Client: The target is a CENP-V/GFA domain-containing protein.

Target sequence: MLEGSCLCGAVRYEVIADPGPIIHCHCHTCRKAHGAAFSSVMPVARDAFRWTAGEEALNRFESSTGKFRHFCTKCGSQIMAERVNQPVVLLRLGCLDTEIEGNPLGHIWRSDCASWYDPKDALPEYPEGFPAK

Starting binder: GRRAREERRRRAAIAIRRHLEEEYPEMFSQMTERAMAQLVFALVLVAEEDGLDDPEEVMRVWQRIIQ

Co-folded model of the target and the binder:
Amino acid sequence: MLEGSCLCGAVRYEVIADPGPIIHCHCHTCRKAHGAAFSSVMPVARDAFRWTAGEEALNRFESSTGKFRHFCTKCGSQIMAERVNQPVVLLRLGCLDTEIEGNPLGHIWRSDCASWYDPKDALPEYPEGFPAK
Amino acid sequence: GRRAREERRRRAAIAIRRHLEEEYPEMFSQMTERAMAQLVFALVLVAEEDGLDDPEEVMRVWQRIIQ
Repeated sequence: MLEGSCLCGAVRYEVIADPGPIIHCHCHTCRKAHGAAFSSVMPVARDAFRWTAGEEALNRFESSTGKFRHFCTKCGSQIMAERVNQPVVLLRLGCLDTEIEGNPLGHIWRSDCASWYDPKDALPEYPEGFPAK
Repeated sequence: GRRAREERRRRAAIAIRRHLEEEYPEMFSQMTERAMAQLVFALVLVAEEDGLDDPEEVMRVWQRIIQ
């Protein structure tokens, strides 16, 4: 079981699932939304995710049609994002409280990367999303 | 039924995993079996929700979800 919370502790969630893959997204929207070089995300099944406290302190921002980024209105933490009518949601791993063994897949949207940050890990890097053939 | 749904999911999981291994060999080599299983499960859910049979189409939808 995974558990997470916002900075002030008002909003909390749990996920009844094993840890999934970790993706580091450098797209411009993620950088702006998180005030960071990239967003670390973990997709989880929607049916495995539930808010356990503080739903009344949540709001959401529609960053593109049908894509919502949920944040705590008290402290600003970005907690989870989702696209309407999809069976997975995206944990923003900065709010994860459970210790997990990391298993990052790689860096996506490196074409949007910040000029002041270049990762030194051995992970695959993709200029946009994962390539399709 | 439930048995038929489980069979469809199992077939989808096999096809998707094969596609990932063929198209993204570096990713697979760095991933634990447990994490791969969770990724494949998430992709199977996407395929089921959108009625997709082609793993390339599943990956395109998934990429829009994760951006």

Consultant: Every structure and binding outcome here is a prediction from a modelled interface, not a measurement.

Client: The first variant is D50N, in the binder's third helix, where Asp50 hydrogen-bonds to the target's Gln86. What happens?

Consultant: The change is predicted to stabilize the complex, and it joins the baseline, the best design so far. Asn50 keeps the bond to Gln86, so the benefit may come from shedding a charge while remaining polar. The contacts don't settle this, particularly as binder Arg64 now sits near the like-charged target Arg83.

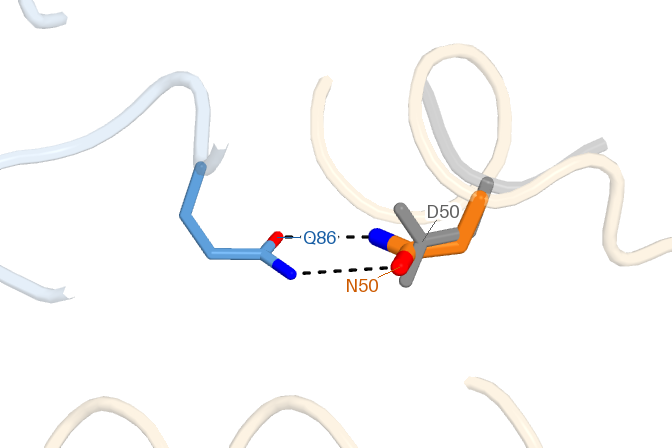
D50N beside target Gln86, with the old side chain in gray, the new one in orange and target residues in blue. These views use one predicted model apiece and draw its polar contacts as dashes; only those that persist from model to model count as bonds in the text.

Client: What about Q38R? In the same helix, Gln38 rests against the target's Asp18 and Gly20.

Consultant: It is predicted to destabilize the complex, so Gln38 stays. Arg38 keeps both contacts and forms a salt bridge with Asp18, but binder Ala35 loses touch with target Asn103. Perhaps the charge pair doesn't repay the cost of accommodating a longer side chain.

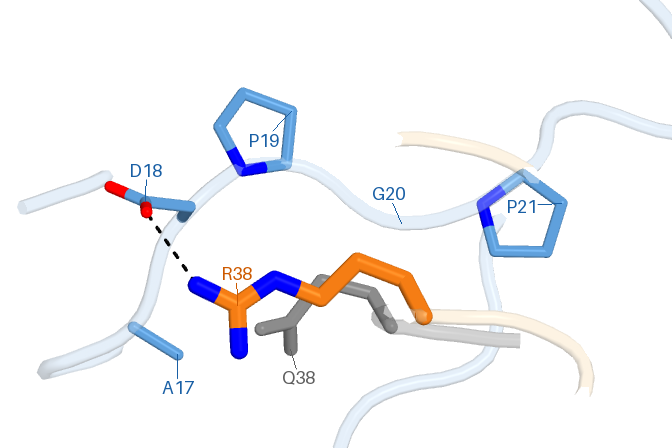
Q38R beside the target loop from Ala17 to Pro21.

Client: Further along that helix, Val46 leans on target Pro87. How does V46A fare?

Consultant: The prediction is a large destabilization, and the baseline keeps valine. Alanine hardly reaches Pro87, which suggests that nonpolar contact with this proline ring matters a great deal.

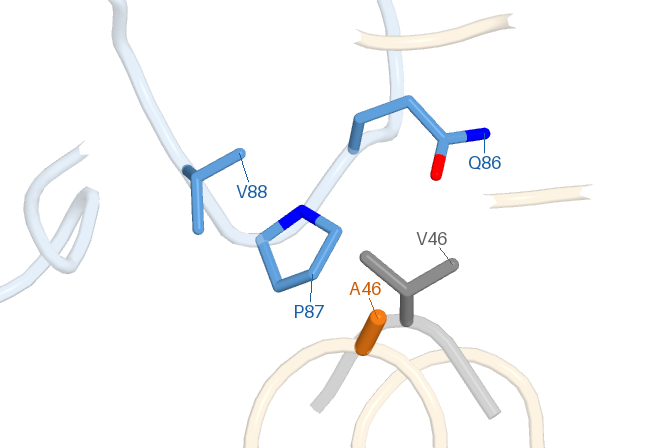
V46A with target Gln86, Pro87 and Val88.

Client: And A42L? Ala42, also in the third helix, only grazes target Val88.

Consultant: This variant is predicted to stabilize the complex and becomes the baseline. Leu42 lies against the target's Pro43, Val44, Ala45 and Val88, probably filling space over these hydrophobic strand residues that alanine leaves empty. Binder Trp62 also gains contact with Val88, while binder Gln38 loses target Asp18.

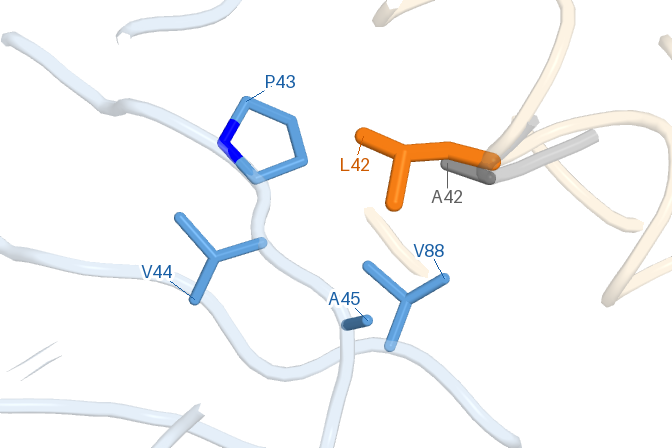
A42L with target Pro43, Val44, Ala45 and Val88.

Client: In the binder's first helix, Glu23 has no consistent target contact in this baseline. What does E23D do?

Consultant: Predicted stability is about the same, so Glu23 remains. Asp23 touches target Lys133, but exchanging one acidic side chain for another apparently matters little here.

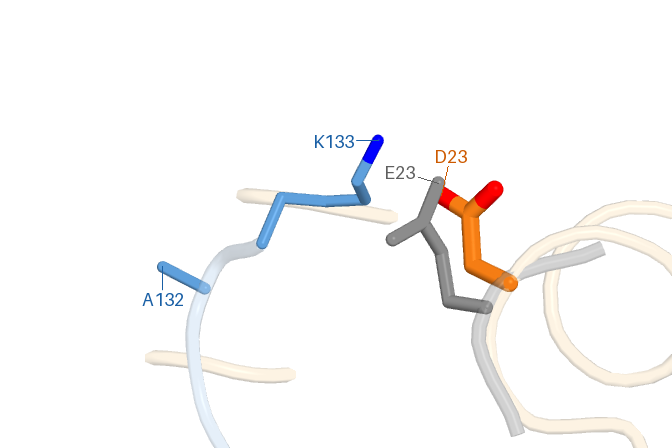
E23D near target Ala132 and Lys133.

Client: T32L changes a binder loop residue that hydrogen-bonds to target Asn103. What is the result?

Consultant: The complex is predicted to be about as stable as before, and the change is not kept. Leu32 rests against Asn103 in place of the hydrogen bond, plausibly an even trade.

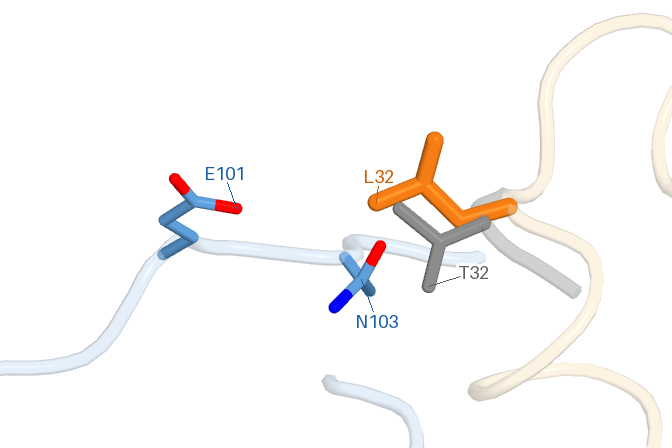
T32L near target Glu101 and Asn103.

Client: Glu26, in the binder's second helix, touches target Pro124 and hydrogen-bonds to target Tyr126. What about E26G?

Consultant: It is predicted to be roughly neutral, leaving the baseline as it is. Glycine gives up both contacts, while binder Phe28 picks up target Leu105. Either that compensates, or the glutamate contributes little overall.

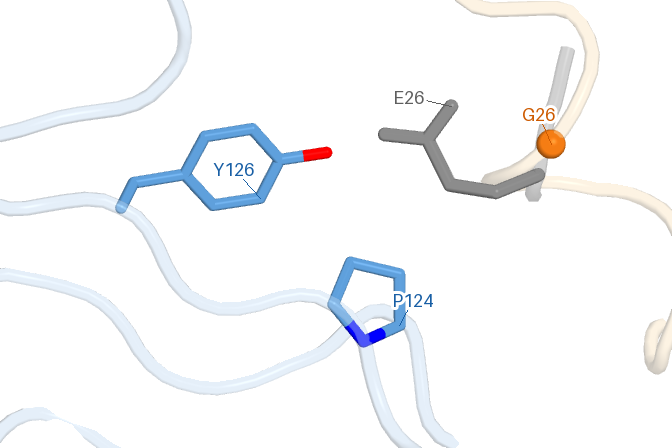
E26G with target Pro124 and Tyr126.

Client: In the binder's fourth helix, Ile66 contacts the target's Ile23 and Pro43. How does I66Y compare?

Consultant: Predicted stability hardly moves, and Ile66 stays. Tyr66 meets the target's Ile23, Val41, Leu90 and Ile108, with a backbone hydrogen bond to target Lys67. Nearby, binder Gln67 switches its backbone bond from target Arg69 to Ser64. The binder's end seems to rearrange without finding a better fit.

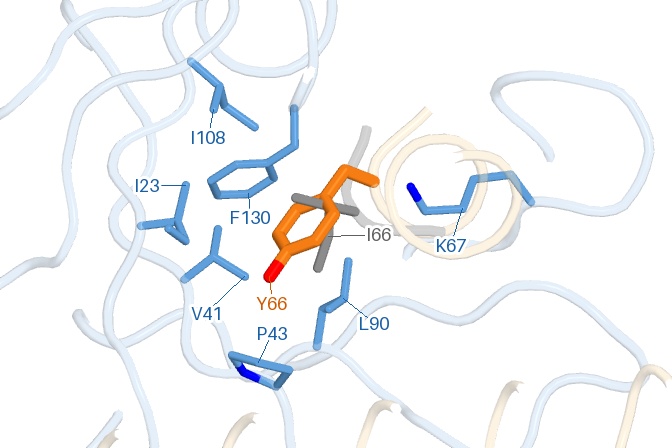
I66Y among target Ile23, Val41, Pro43, Lys67, Leu90, Ile108 and Phe130.

Client: Back at binder Leu42, which covers the target's Pro43, Val44, Ala45 and Val88, what does L42W do?

Consultant: Tryptophan is predicted to destabilize the complex, so leucine is retained. Trp42 reaches target Pro21 but abandons Val44 and Ala45. Contacts shift elsewhere too: binder Leu39 loses Pro21, and binder Met27 trades target Leu105 for Pro131. With alanine apparently too small and tryptophan too bulky, this site seems to prefer a medium-sized side chain.

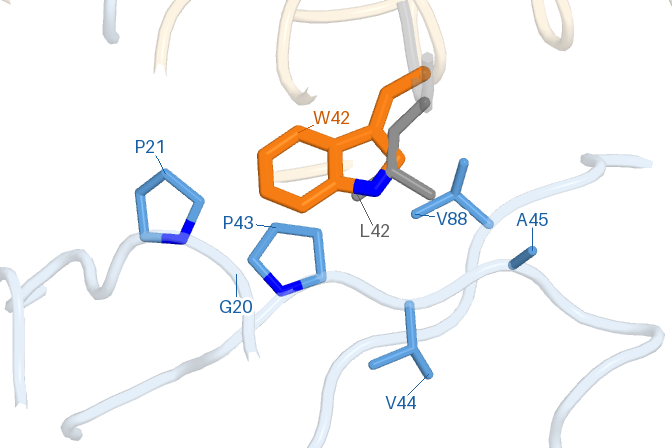
L42W with target Gly20, Pro21, Pro43, Val44, Ala45 and Val88.

Client: Gln30, in the binder's second helix, only brushes the target's Asn103, Ala122, Leu123 and Pro124. What happens with Q30E?

Consultant: It is predicted neither to stabilize nor to destabilize the complex appreciably, and is set aside. Glu30 makes no lasting target contact, but there is probably little to lose.

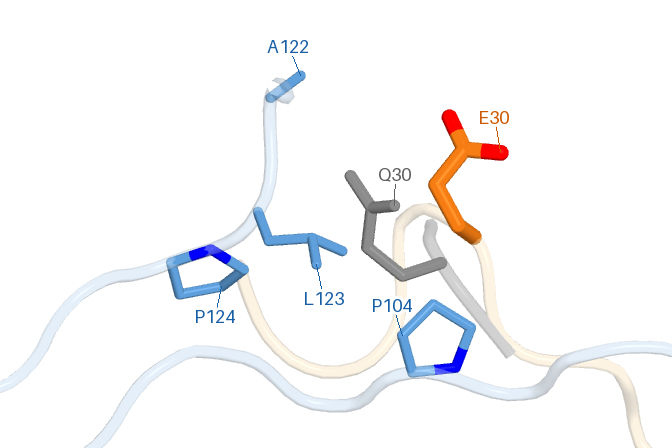
Q30E near target Pro104, Ala122, Leu123 and Pro124.

Client: And Q30R, with the opposite charge at that lightly engaged position?

Consultant: Again the prediction is level with the baseline, which keeps Gln30. Arg30 settles against the target's Leu123 and Pro124 with no evident benefit, so charge seems unimportant here.

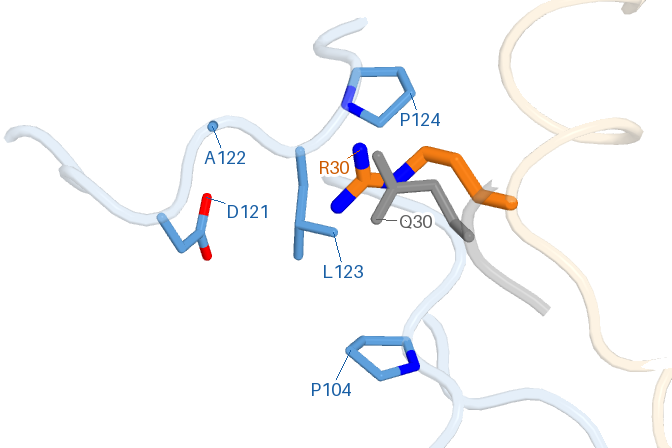
Q30R near target Pro104 and the stretch from Asp121 to Pro124.

Client: Binder Ile65, in the fourth helix, touches target Gln86 and makes a backbone hydrogen bond to target Lys67. How about I65Y?

Consultant: That change is predicted to destabilize the complex and is dropped. Tyr65 contacts the target's Arg83 and Gln86 and hydrogen-bonds to the latter, but the Lys67 bond disappears and binder Val46 loses target Pro87. The larger ring may disturb the same contact that V46A weakens.

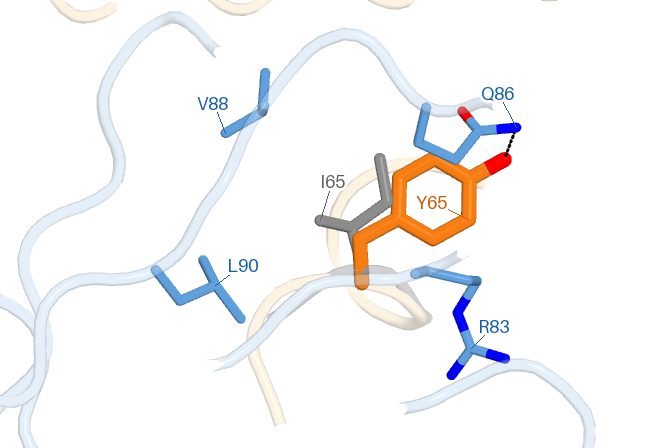
I65Y with target Arg83, Gln86, Val88 and Leu90.

Client: Leu39, in the binder's third helix, sits against target Pro21. What does L39Y give?

Consultant: Essentially the same predicted stability, so Leu39 stays. Tyr39 holds on to Pro21 and also reaches target Leu105. There appears to be room for a ring, though no clear reward for it.

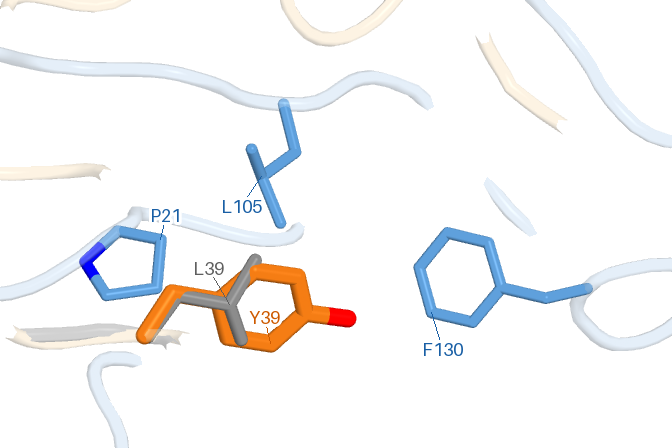
L39Y with target Pro21, Leu105 and Phe130.

Client: What about E26H, replacing the binder glutamate that touches target Pro124 and bonds to Tyr126?

Consultant: Histidine is predicted to stabilize the complex, and it enters the baseline. His26 itself only skims Tyr126. However, binder Glu22 and Glu23 gain backbone hydrogen bonds to target Lys133, and binder Tyr24 gains target Ala132 while losing its bond to Pro131. Binder Trp62 loses the target's Pro43 and Val88. The benefit may be indirect, and since glycine is neutral here, removing the negative charge is unlikely to be the whole explanation.

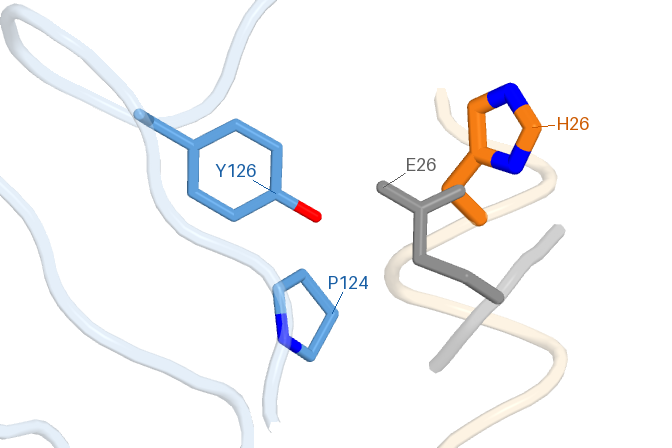
E26H with target Pro124 and Tyr126.

Client: In this baseline, binder Gln30 touches target Pro124 and makes a backbone hydrogen bond to target Asn103. How does Q30Y fare?

Consultant: It is predicted to destabilize the complex, so glutamine remains. Tyr30 preserves both interactions, and the contacts therefore don't explain the result.

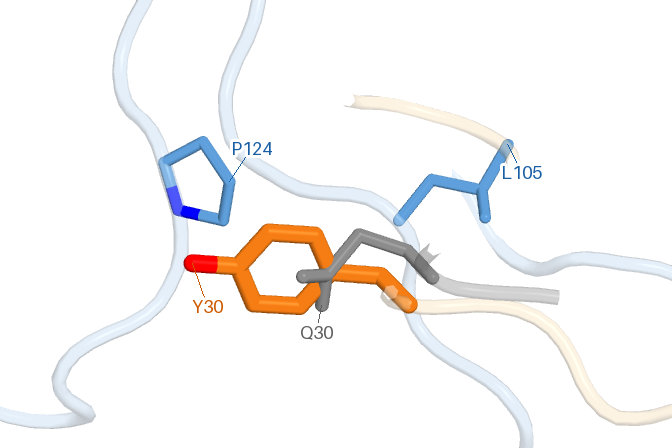
Q30Y near target Leu105 and Pro124.

Client: Ala35, in the binder's third helix, nestles against the target's Gly20, Pro21 and Asn103. What does A35V do?

Consultant: It leaves predicted stability about where it is and is not carried forward. Val35 has the same partners, and binder Arg34's contact with target Asp18 becomes a salt bridge. A little extra bulk seems to be tolerated.

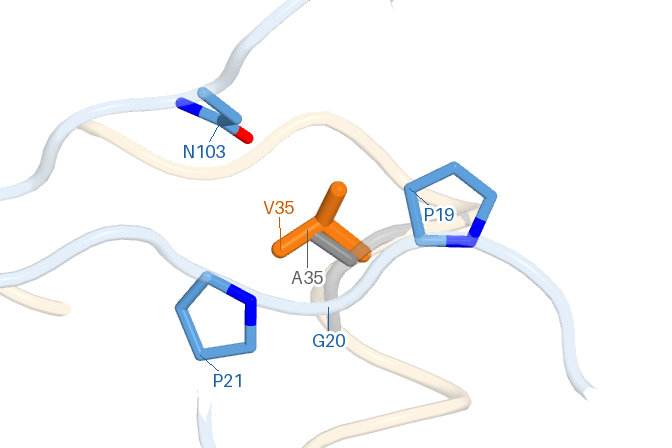
A35V with target Pro19, Gly20, Pro21 and Asn103.

Client: Which design comes out best overall?

Consultant: The one carrying D50N, A42L and E26H. Together these changes are predicted to stabilize the complex greatly relative to the start, and the interface is modelled with confidence.

Its sequence is: GRRAREERRRRAAIAIRRHLEEEYPHMFSQMTERAMAQLVFLLVLVAEENGLDDPEEVMRVWQRIIQ

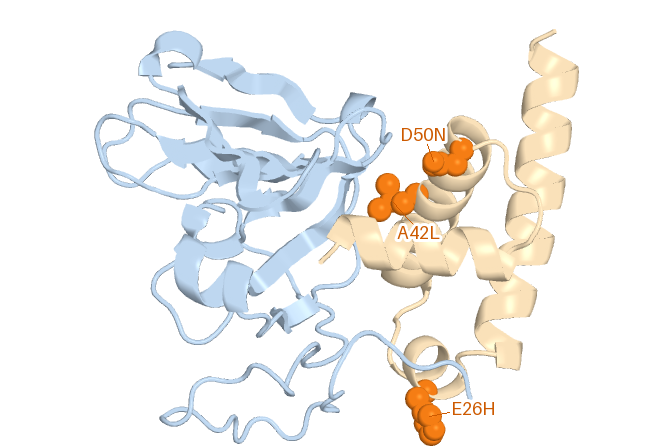
The whole final complex, with the target in pale blue, the binder in pale orange and the side chains that differ from the start as orange spheres.

Client: So what does this target want from a binder?

Consultant: The predictions favor well-sized nonpolar side chains along the binder's third helix: leucine at 42 over the target's Pro43, Val44, Ala45 and Val88, and valine at 46 against target Pro87. At binder position 50 they prefer neutral asparagine to aspartate as the partner for target Gln86. At 26 they prefer histidine, although it has little direct contact.

Around these, the binder's Tyr24, Met27, Trp62 and Gln63 gather on target Phe130, though no variant tests their importance. Binder positions 23, 32, 35, 39 and 66 tolerate the replacements tried, without a clear gain.

The predictions argue most strongly against shrinking binder Val46 to alanine. They also disfavor tryptophan at 42, tyrosine at 30 or 65, and arginine at 38. An added salt bridge or a bigger ring is no guarantee of a gain, and the computed results favor side chains that fit their site while leaving the third helix's nonpolar contacts intact.